A nanobody against an Alba-like protein, mutation by mutation

The target is a DNA/RNA-binding protein with an Alba-like domain, from Zygosaccharomyces, possibly shown here as a single domain: MSTVEYRNNETGLQLSNYSECLKFIQEHVVPDMLTGSIPNHEMSYRKVTKNDSIRRMIDRLQSESTPTICVFSYGPHIQKMLSILEIYTKTMYKENKSVKLHQWNKLNWFVNKVESCNELIHTRRRVPILVVIIERDDDQQTSKVQLESKGFTRQS

The starting binder is a 122-residue nanobody: QVQLQESGGGLVQAGGSLRLSCAASGTFSSIDIMGWYRQAPGKEREFVATIIGGRITNYADSVKGRFTISRDNAKNTVYLQMNSLKPEDTAVYYCAVSATGARNLDYFEDYWGQGTQVTVSS

This is the structural model for those sequences.
């Protein structure tokens, strides 16, 4: 039996329920990490699971109208997210060599409390949550300062 | 299960450099995140650096510009190049790896090394 926690509070989530976990991340984890740094109307959100089509997700990312996109995933879904971000970046540059994308990343964690089969031992394991902020406009010095103060690291 | 082998710690004068290594071996589906944490006496363990997917790096503010994390994907080995060392960098440095479990691909597990001592004399 396992119990998923965030910031020492039980969430009621099951890690296998990708939709509910990603909904929780969008509604609670991302806002905690940003704390008003970017207005909601300037940001689009993109959840990633390991089952997503890379091509379809690239199409969604390219079609976003907002200047900022928050892409996020957790646990075993992170590898797909990294592949999508790499291909998205290369595709955008190939289509317009003057485009400038700024990527910021930060990890957060679920804690999964797992009871052993003898129920006398509980183990706590961290499950990574990766949040990446993509800014599609250049020279946003304000966003750089805000994101760095929240612990984000710039990748590009 | 993942086994972590750390090396590279030691004693160095302020302004000097050290390079830490941590090799991951064992049974796993993939290793997505590797990183370094440190703990000074009487303090809580703190984040130093991570590398995600061999490309995406994240650093604590206190080490940015001085420390560089890198990864050899073929060897599943992470490195921490520590330059311009200060006495406040003195700590036990722990390697951490987050890997997808070999038996349950929906399960992600953390593994920690035993730590290596870094001491920076003034």
């Amino acid at each position: 039996m396992s119990t998923v926690e965030y910031r020492n509070n039980e969430t009621g989530l099951q890690l296998s329920n990708y939709s509910e976990c990603l909904k929780f991340i969008q509604e609670h984890v991302v806002p905690d990490m940003l704390t008003g740094s970017i207005p909601n109307h300037e940001m689009s959100y993109r959840k990633v699971t390991k089952n997503d089509s890379i091509r379809r997700m690239i199409d969604r990312l390219q079609s976003e109208s907002t200047p900022t996109i928050c892409v996020f995933s957790y646990g075993p879904h992170i590898q797909k997210m990294l592949s999508i971000l790499e291909i998205y970046t290369k595709t955008m540059y190939k289509e317009n060599k003057s485009v400038k994308l700024h990527q910021w990343n930060k990890l957060n964690w679920f804690v999964n409390k797992v009871e052993s089969c003898n129920e006398l031992i509980h183990t706590r394991r961290r499950v990574p949550i990766l949040v990446v902020i993509i800014e599609r406009d250049d020279d946003q010095q304000t966003s750089k300062v805000q994101l760095e103060s929240k612990g984000f690291t710039r990748q590009s | 299960q993942v086994q972590l082998q750390e090396s590279g710690g030691g004693l160095v004068q302020a302004g000097g450099s050290l390079r830490l290594s941590c090799a991951a071996s064992g049974t796993f589906s993939s290793i997505d995140i590797m990183g370094w944490y440190r703990q000074a006496p009487g303090k809580e363990r703190e984040f130093v650096a991570t590398i995600i997917g061999g490309r995406i790096t994240n650093y604590a503010d206190s080490v940015k510009g001085r420390f560089t994390i890198s990864r050899d994907n073929a060897k599943n080995t992470v490195y921490l190049q520590m330059n311009s060392l200060k006495p406040e960098d003195t700590a036990v440095y722990y390697c951490a790896v987050s890997a997808t479990g070999a038996r349950n691909l929906d399960y992600f597990e953390d593994y920690w090394g035993q730590g290596t001592q870094v001491t920076v004399s003034s």

Numbering runs sequentially along each chain, without an antibody scheme. All structures and binding effects here are model predictions and should not be taken as experimental results.

The site spans target strands and nearby helices and loops. At the start, the binder's CDR1 and CDR2 loops cover hydrophobic target residues L82, L107, P128 and L130, while CDR2 also hydrogen-bonds to target T153 and Q155. CDR3 lies against target P76 and forms salt bridges with target K50, R125 and R126. Mutations always refer to the binder.

With T100P/L105P in place, predicted binding rises sharply. Both CDR3 residues originally only graze target P76, with L105 also brushing target K50. Afterward P100 makes no lasting contact and P105 still skims P76. The gains come elsewhere: binder I31 packs against target Q79, and binder S98 meets target W109 and hydrogen-bonds to R126. Proline restricts the backbone, so the pair may hold the loop in a useful shape, though their contributions cannot be separated. Both are carried forward.

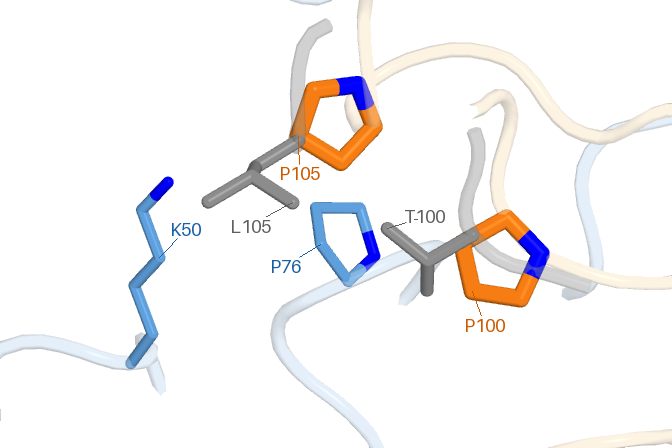
T100P/L105P near target K50 and P76, with old side chains gray, new ones orange and target residues blue. These views use one predicted model apiece and draw its polar contacts as dashes; the text follows the consensus of the predictions, so the two can differ.

For N58D/Y107N, the computed result is a gain in binding over the best design so far. In CDR2, D58 keeps the hydrogen bond to target T153 and adds a salt bridge to target K106 and a hydrogen bond to the target's L107 backbone. In CDR3, Y107 lies against target L15 and N112, whereas the smaller N107 hydrogen-bonds to N112 and rests on target R125. Either mutation could be responsible, and both are kept.

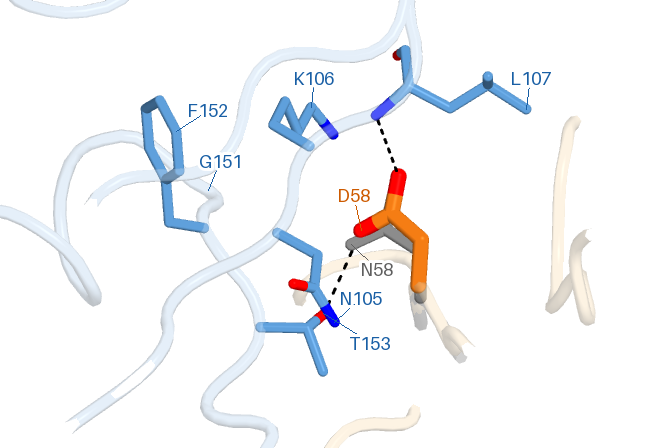
N58D with target N105, K106, L107, G151, F152 and T153.

The I33H/D58E variant is predicted to engage the target far less strongly than the best design so far. The model finds no reliable placement for it, so its contacts are unknown. Histidine brings polarity to CDR1 where I33 packs against target L107, W109 and P128, and glutamate lengthens a side chain already fitted against target K106 and T153. Either could spoil the fit, and neither is kept.

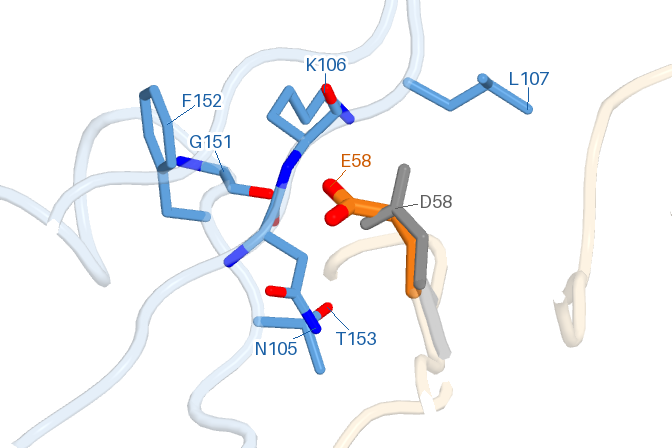
D58E, overlaid on the earlier design's pose, with target N105, K106, L107 and T153.

D110Y is worth a look, because it greatly impairs modelled binding. In CDR3, D110 forms a salt bridge with target R126, while tyrosine instead leans on target R125 and hydrogen-bonds to the R126 backbone. Binder I33 loses target L107 and W109, and framework Y37 loses its hydrogen bond to R126. These wider losses suggest that the bulky ring shifts the binder out of position. D110 stays.

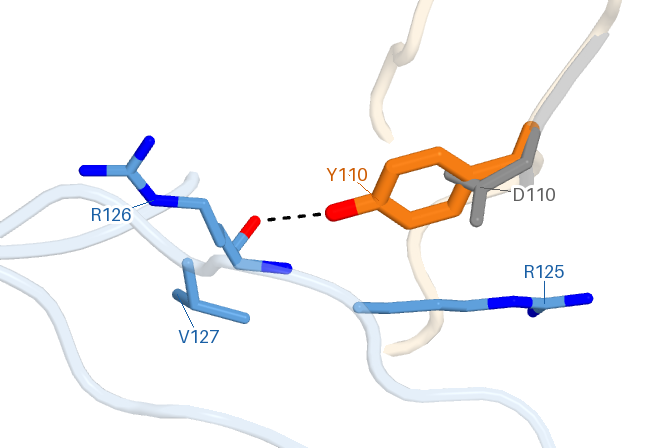
D110Y with target R125, R126 and V127, the old binder overlaid on the new pose.

In the D58T variant, the predicted bond with the target is stronger than in the best design so far. Threonine gives up aspartate's salt bridge and hydrogen bonds and simply packs against target N105. Binder K64 loses contacts with target G151 and T153, while binder I31 gains target I78. The contacts do not readily explain the gain, but a compact, branched residue may sit better against this strand than a charged one. T58 is carried forward.

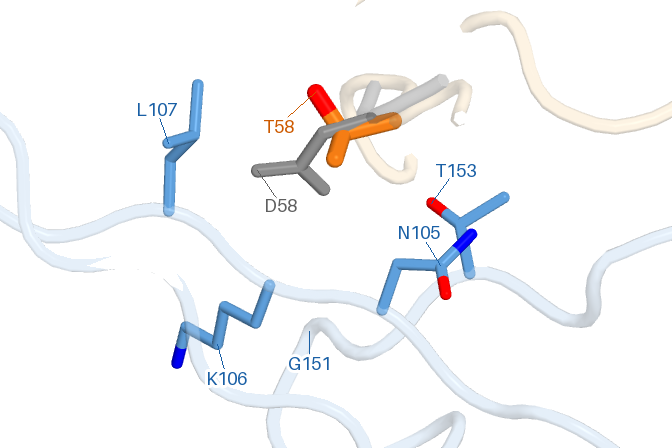
D58T with target N105, K106, L107, G151 and T153.

The expectation for D106L/E109P is that it weakens binding greatly. Binder residue 106 moves from target L15 to G75, I78 and P128, and P109 only brushes target R126, with the salt bridge from E109 to target R125 gone. Binder I31 loses target I78 and Q79, and binder I33 loses target L107. CDR3 seems to rearrange at CDR1's expense, perhaps because proline constrains its backbone, though this pair alone cannot establish that. Both are dropped.

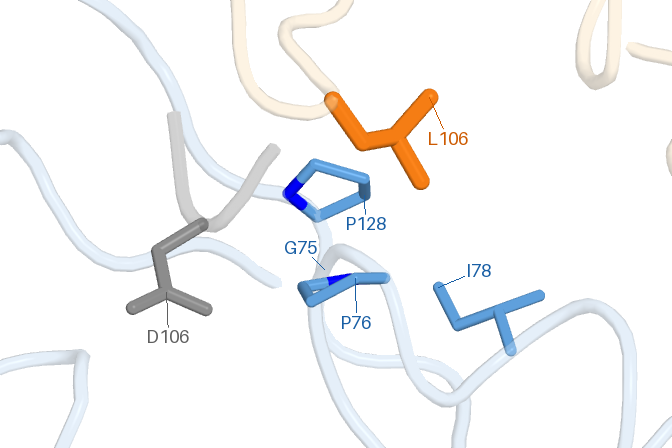
D106L with target G75, P76, I78 and P128, the old binder overlaid on the new pose.

With D106M in place, predicted binding stays about level. Methionine keeps aspartate's contact with target L15 and reaches target Y74 and P76 as well. However, binder T50 loses target L107, and binder E109 loses its salt bridge to target R125. The extra packing brings no net benefit, and D106 stays.

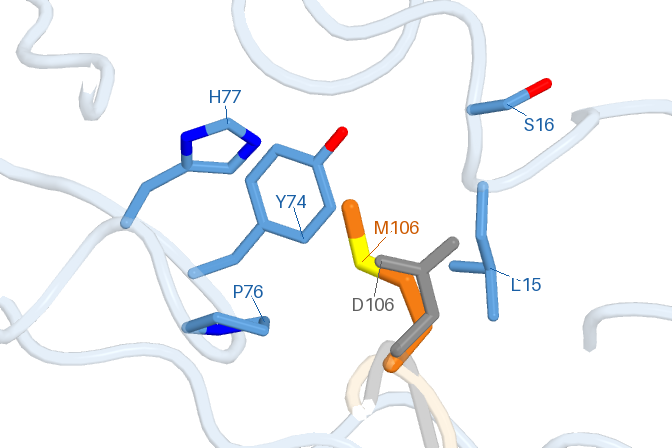
D106M with target L15, S16, Y74, P76 and H77.

For N107S, the computed result is approximate parity with the best design so far. Serine preserves the hydrogen bond to target N112 but no longer rests on target R125. A small polar side chain appears to be enough here. The binder keeps N107.

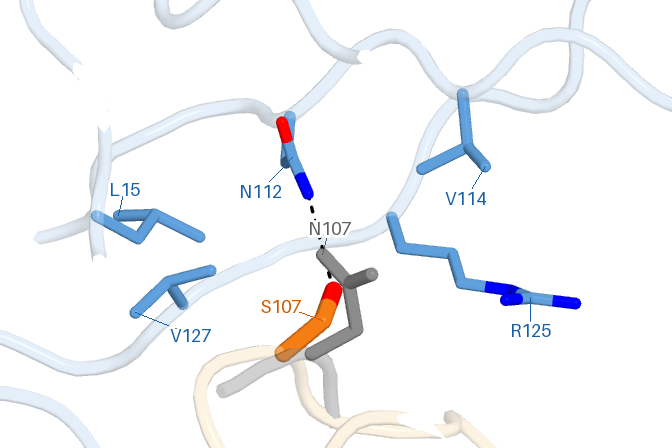
N107S with target L15, N112, V114, R125 and V127.

The S98H variant is predicted to engage the target about as strongly as the best design so far. Histidine retains serine's hydrogen bond to target R126 and packs against target W109, while binder I33 loses its own contact with W109. One contact seems to replace the other, and S98 remains.

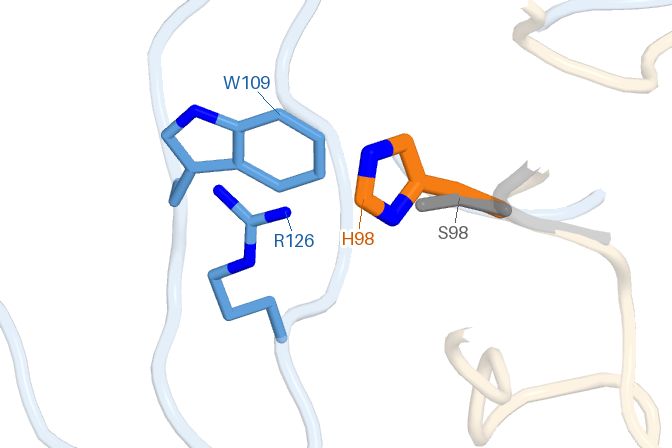
S98H with target W109 and R126.

I56L/D106T is worth a look, because it hardly moves modelled binding. In CDR2, leucine covers the same target residues as isoleucine, namely L82, N105 and L130, so this patch seems to accept either hydrophobic shape. T106 keeps target L15 and adds P76. Neither mutation is adopted.

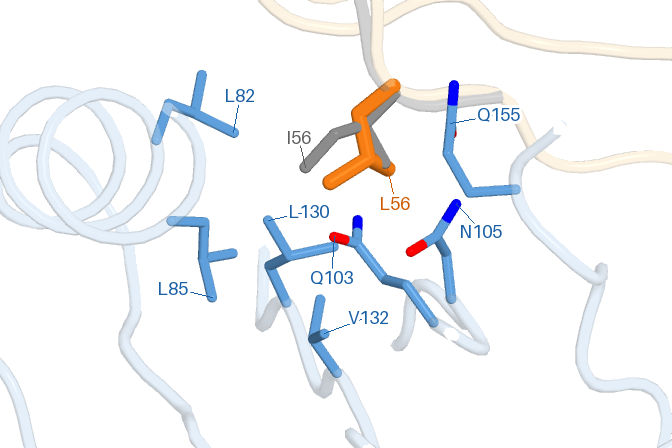
I56L with target L82, L85, Q103, N105, L130, V132 and Q155.

In the I33D/D106Q variant, the predicted bond with the target is much weaker than in the best design so far. No trustworthy arrangement of the complex emerges. Binder position 106 has accepted methionine and threonine beside target L15, so suspicion falls on I33D, which would put a charge against the nonpolar faces of target L107, W109 and P128. That fits the earlier I33H result, although neither mutation is isolated. The pair is discarded.

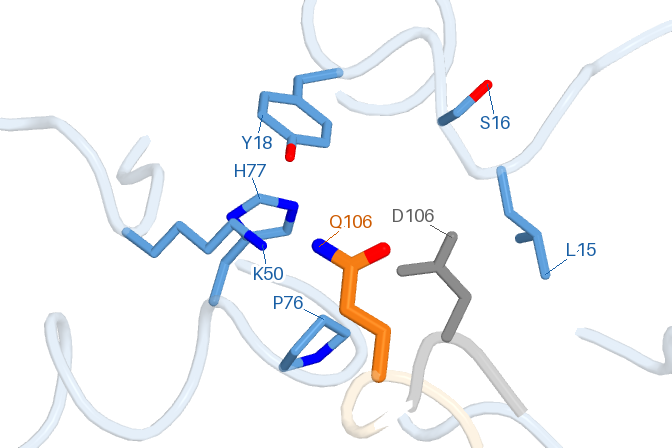
D106Q, overlaid on the earlier design's pose, with target L15, S16, Y18, K50, P76 and H77.

The expectation for T57E/E109Q is that it leaves binding essentially unchanged. Binder residue 57 hydrogen-bonds to target N105 and Q155 through its backbone, which glutamate does just as threonine does. Q109 replaces the salt bridge to target R125 with a hydrogen bond, and binder F108 adds contact with target P76. A negative charge at 109 thus looks dispensable. Neither mutation is kept.

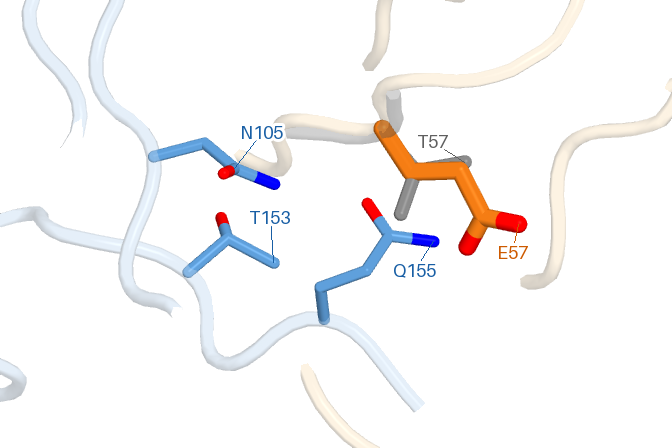
T57E with target N105, T153 and Q155.

With D110S in place, predicted binding holds roughly steady. Serine loses the salt bridge and hardly reaches target R126, and binder S98 also loses its hydrogen bond to that arginine. This suggests that tyrosine's cost at position 110 comes from its bulk more than from the missing charge. D110 is retained.

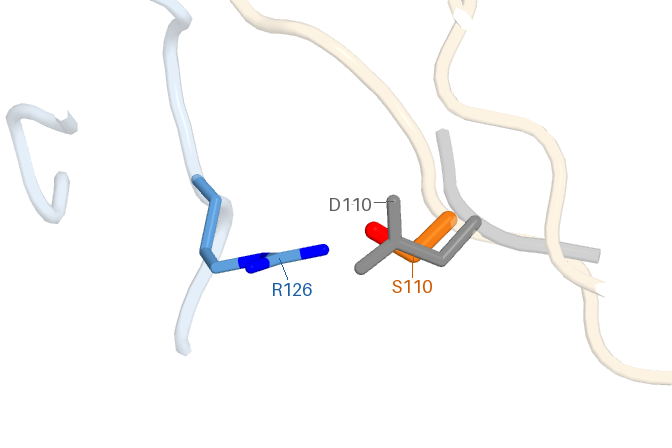
D110S with target R126.

For I52L, the computed result is a loss of binding relative to the best design so far. In CDR2, isoleucine spans target L82 and L107, whereas leucine touches target I78 and L82 and leaves L107. The salt bridge from binder E109 to target R125 also disappears. The two side chains are the same size, so the position of the branch probably matters in this hydrophobic patch. I52 stays.

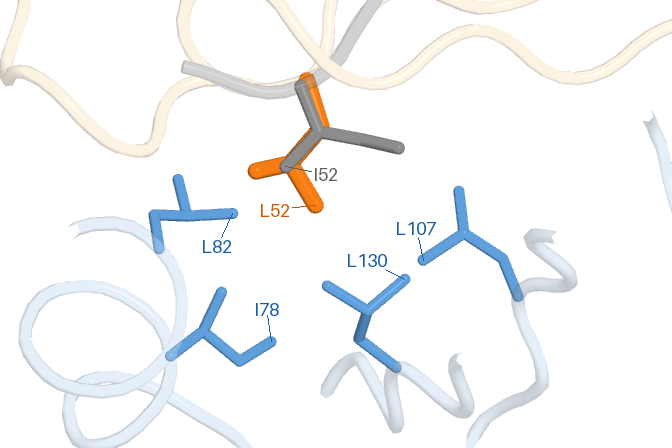
I52L with target I78, L82, L107 and L130.

The D106L variant is predicted to engage the target about as strongly as the best design so far. Alone, leucine stays on target L15, as aspartate does, and adds target S16 and P76. This points to E109P, alone or in combination with leucine, as the source of the earlier large loss. D106 is kept.

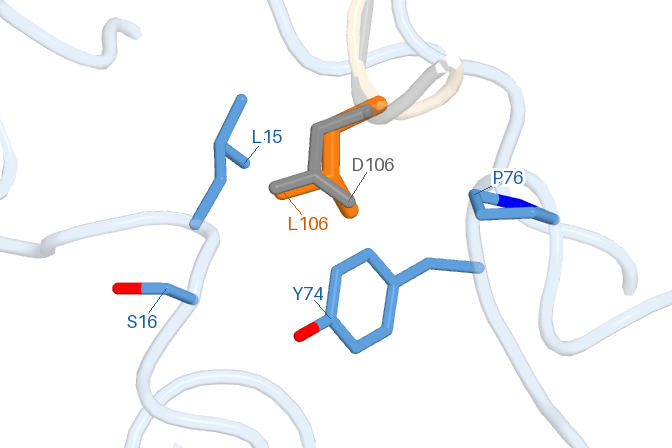
D106L with target L15, S16, Y74 and P76.

N107R/F108T is worth a look, because it severely impairs modelled binding. Arginine loses the hydrogen bond to target N112 and puts a positive charge close to target R125. F108 packs against target G75 and P128 and pairs its backbone with that of target R126. Threonine still touches P128 and hydrogen-bonds to the R126 backbone, but leaves G75, and binder I31 loses target I78. Charge repulsion and loss of the aromatic ring are both plausible causes. Neither mutation is kept.

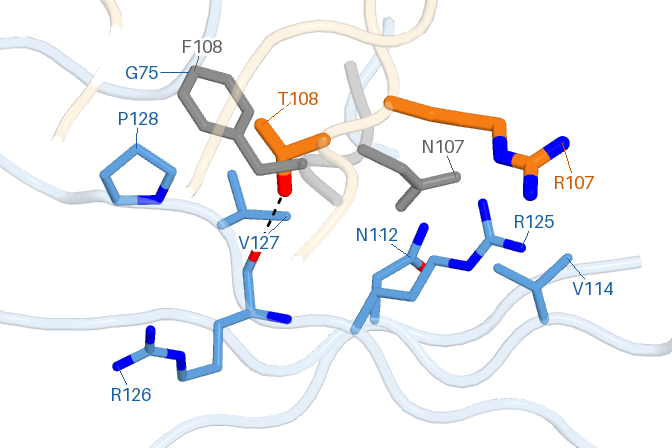
N107R/F108T with target G75, N112, V114, R125, R126, V127 and P128.

The best design overall carries N58T/T100P/L105P/Y107N. It is predicted to bind far better than the start, and the model is confident of its interface: QVQLQESGGGLVQAGGSLRLSCAASGTFSSIDIMGWYRQAPGKEREFVATIIGGRITTYADSVKGRFTISRDNAKNTVYLQMNSLKPEDTAVYYCAVSAPGARNPDNFEDYWGQGTQVTVSS

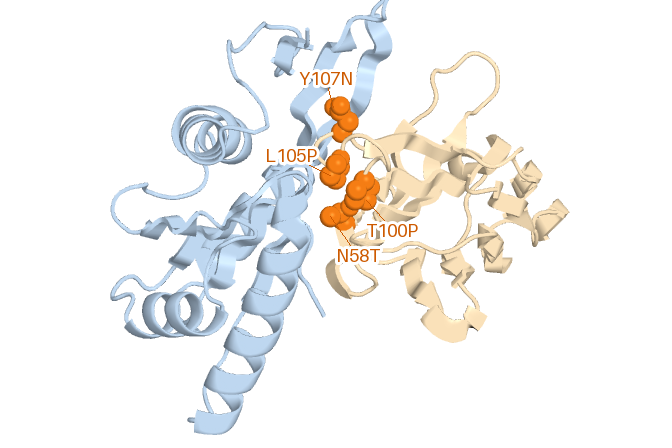
The whole final complex, with the target pale blue, the binder pale orange and side chains that differ from the start as orange spheres.

Against this target, the predictions favor a well-fitted hydrophobic center, with binder I31, I33, I52 and I56 covering target I78, L82, L107, W109, P128 and L130. They prefer isoleucine to leucine at binder position 52, accept either at 56, and favor threonine at 58, beside the backbone hydrogen bonds made by 57 and 59. In CDR3 they favor the prolines at 100 and 105 together, a small polar residue at 107 facing target N112, and keeping F108 against target G75 and P128. Binder position 106 accepts varied side chains, and the salt bridges to target R125 and R126 each appear dispensable.

The predictions disfavor a bulky ring at binder position 110. On the less certain evidence of paired mutations, they also argue against polar or charged residues at 33, glutamate at 58, arginine at 107, threonine at 108 and proline at 109.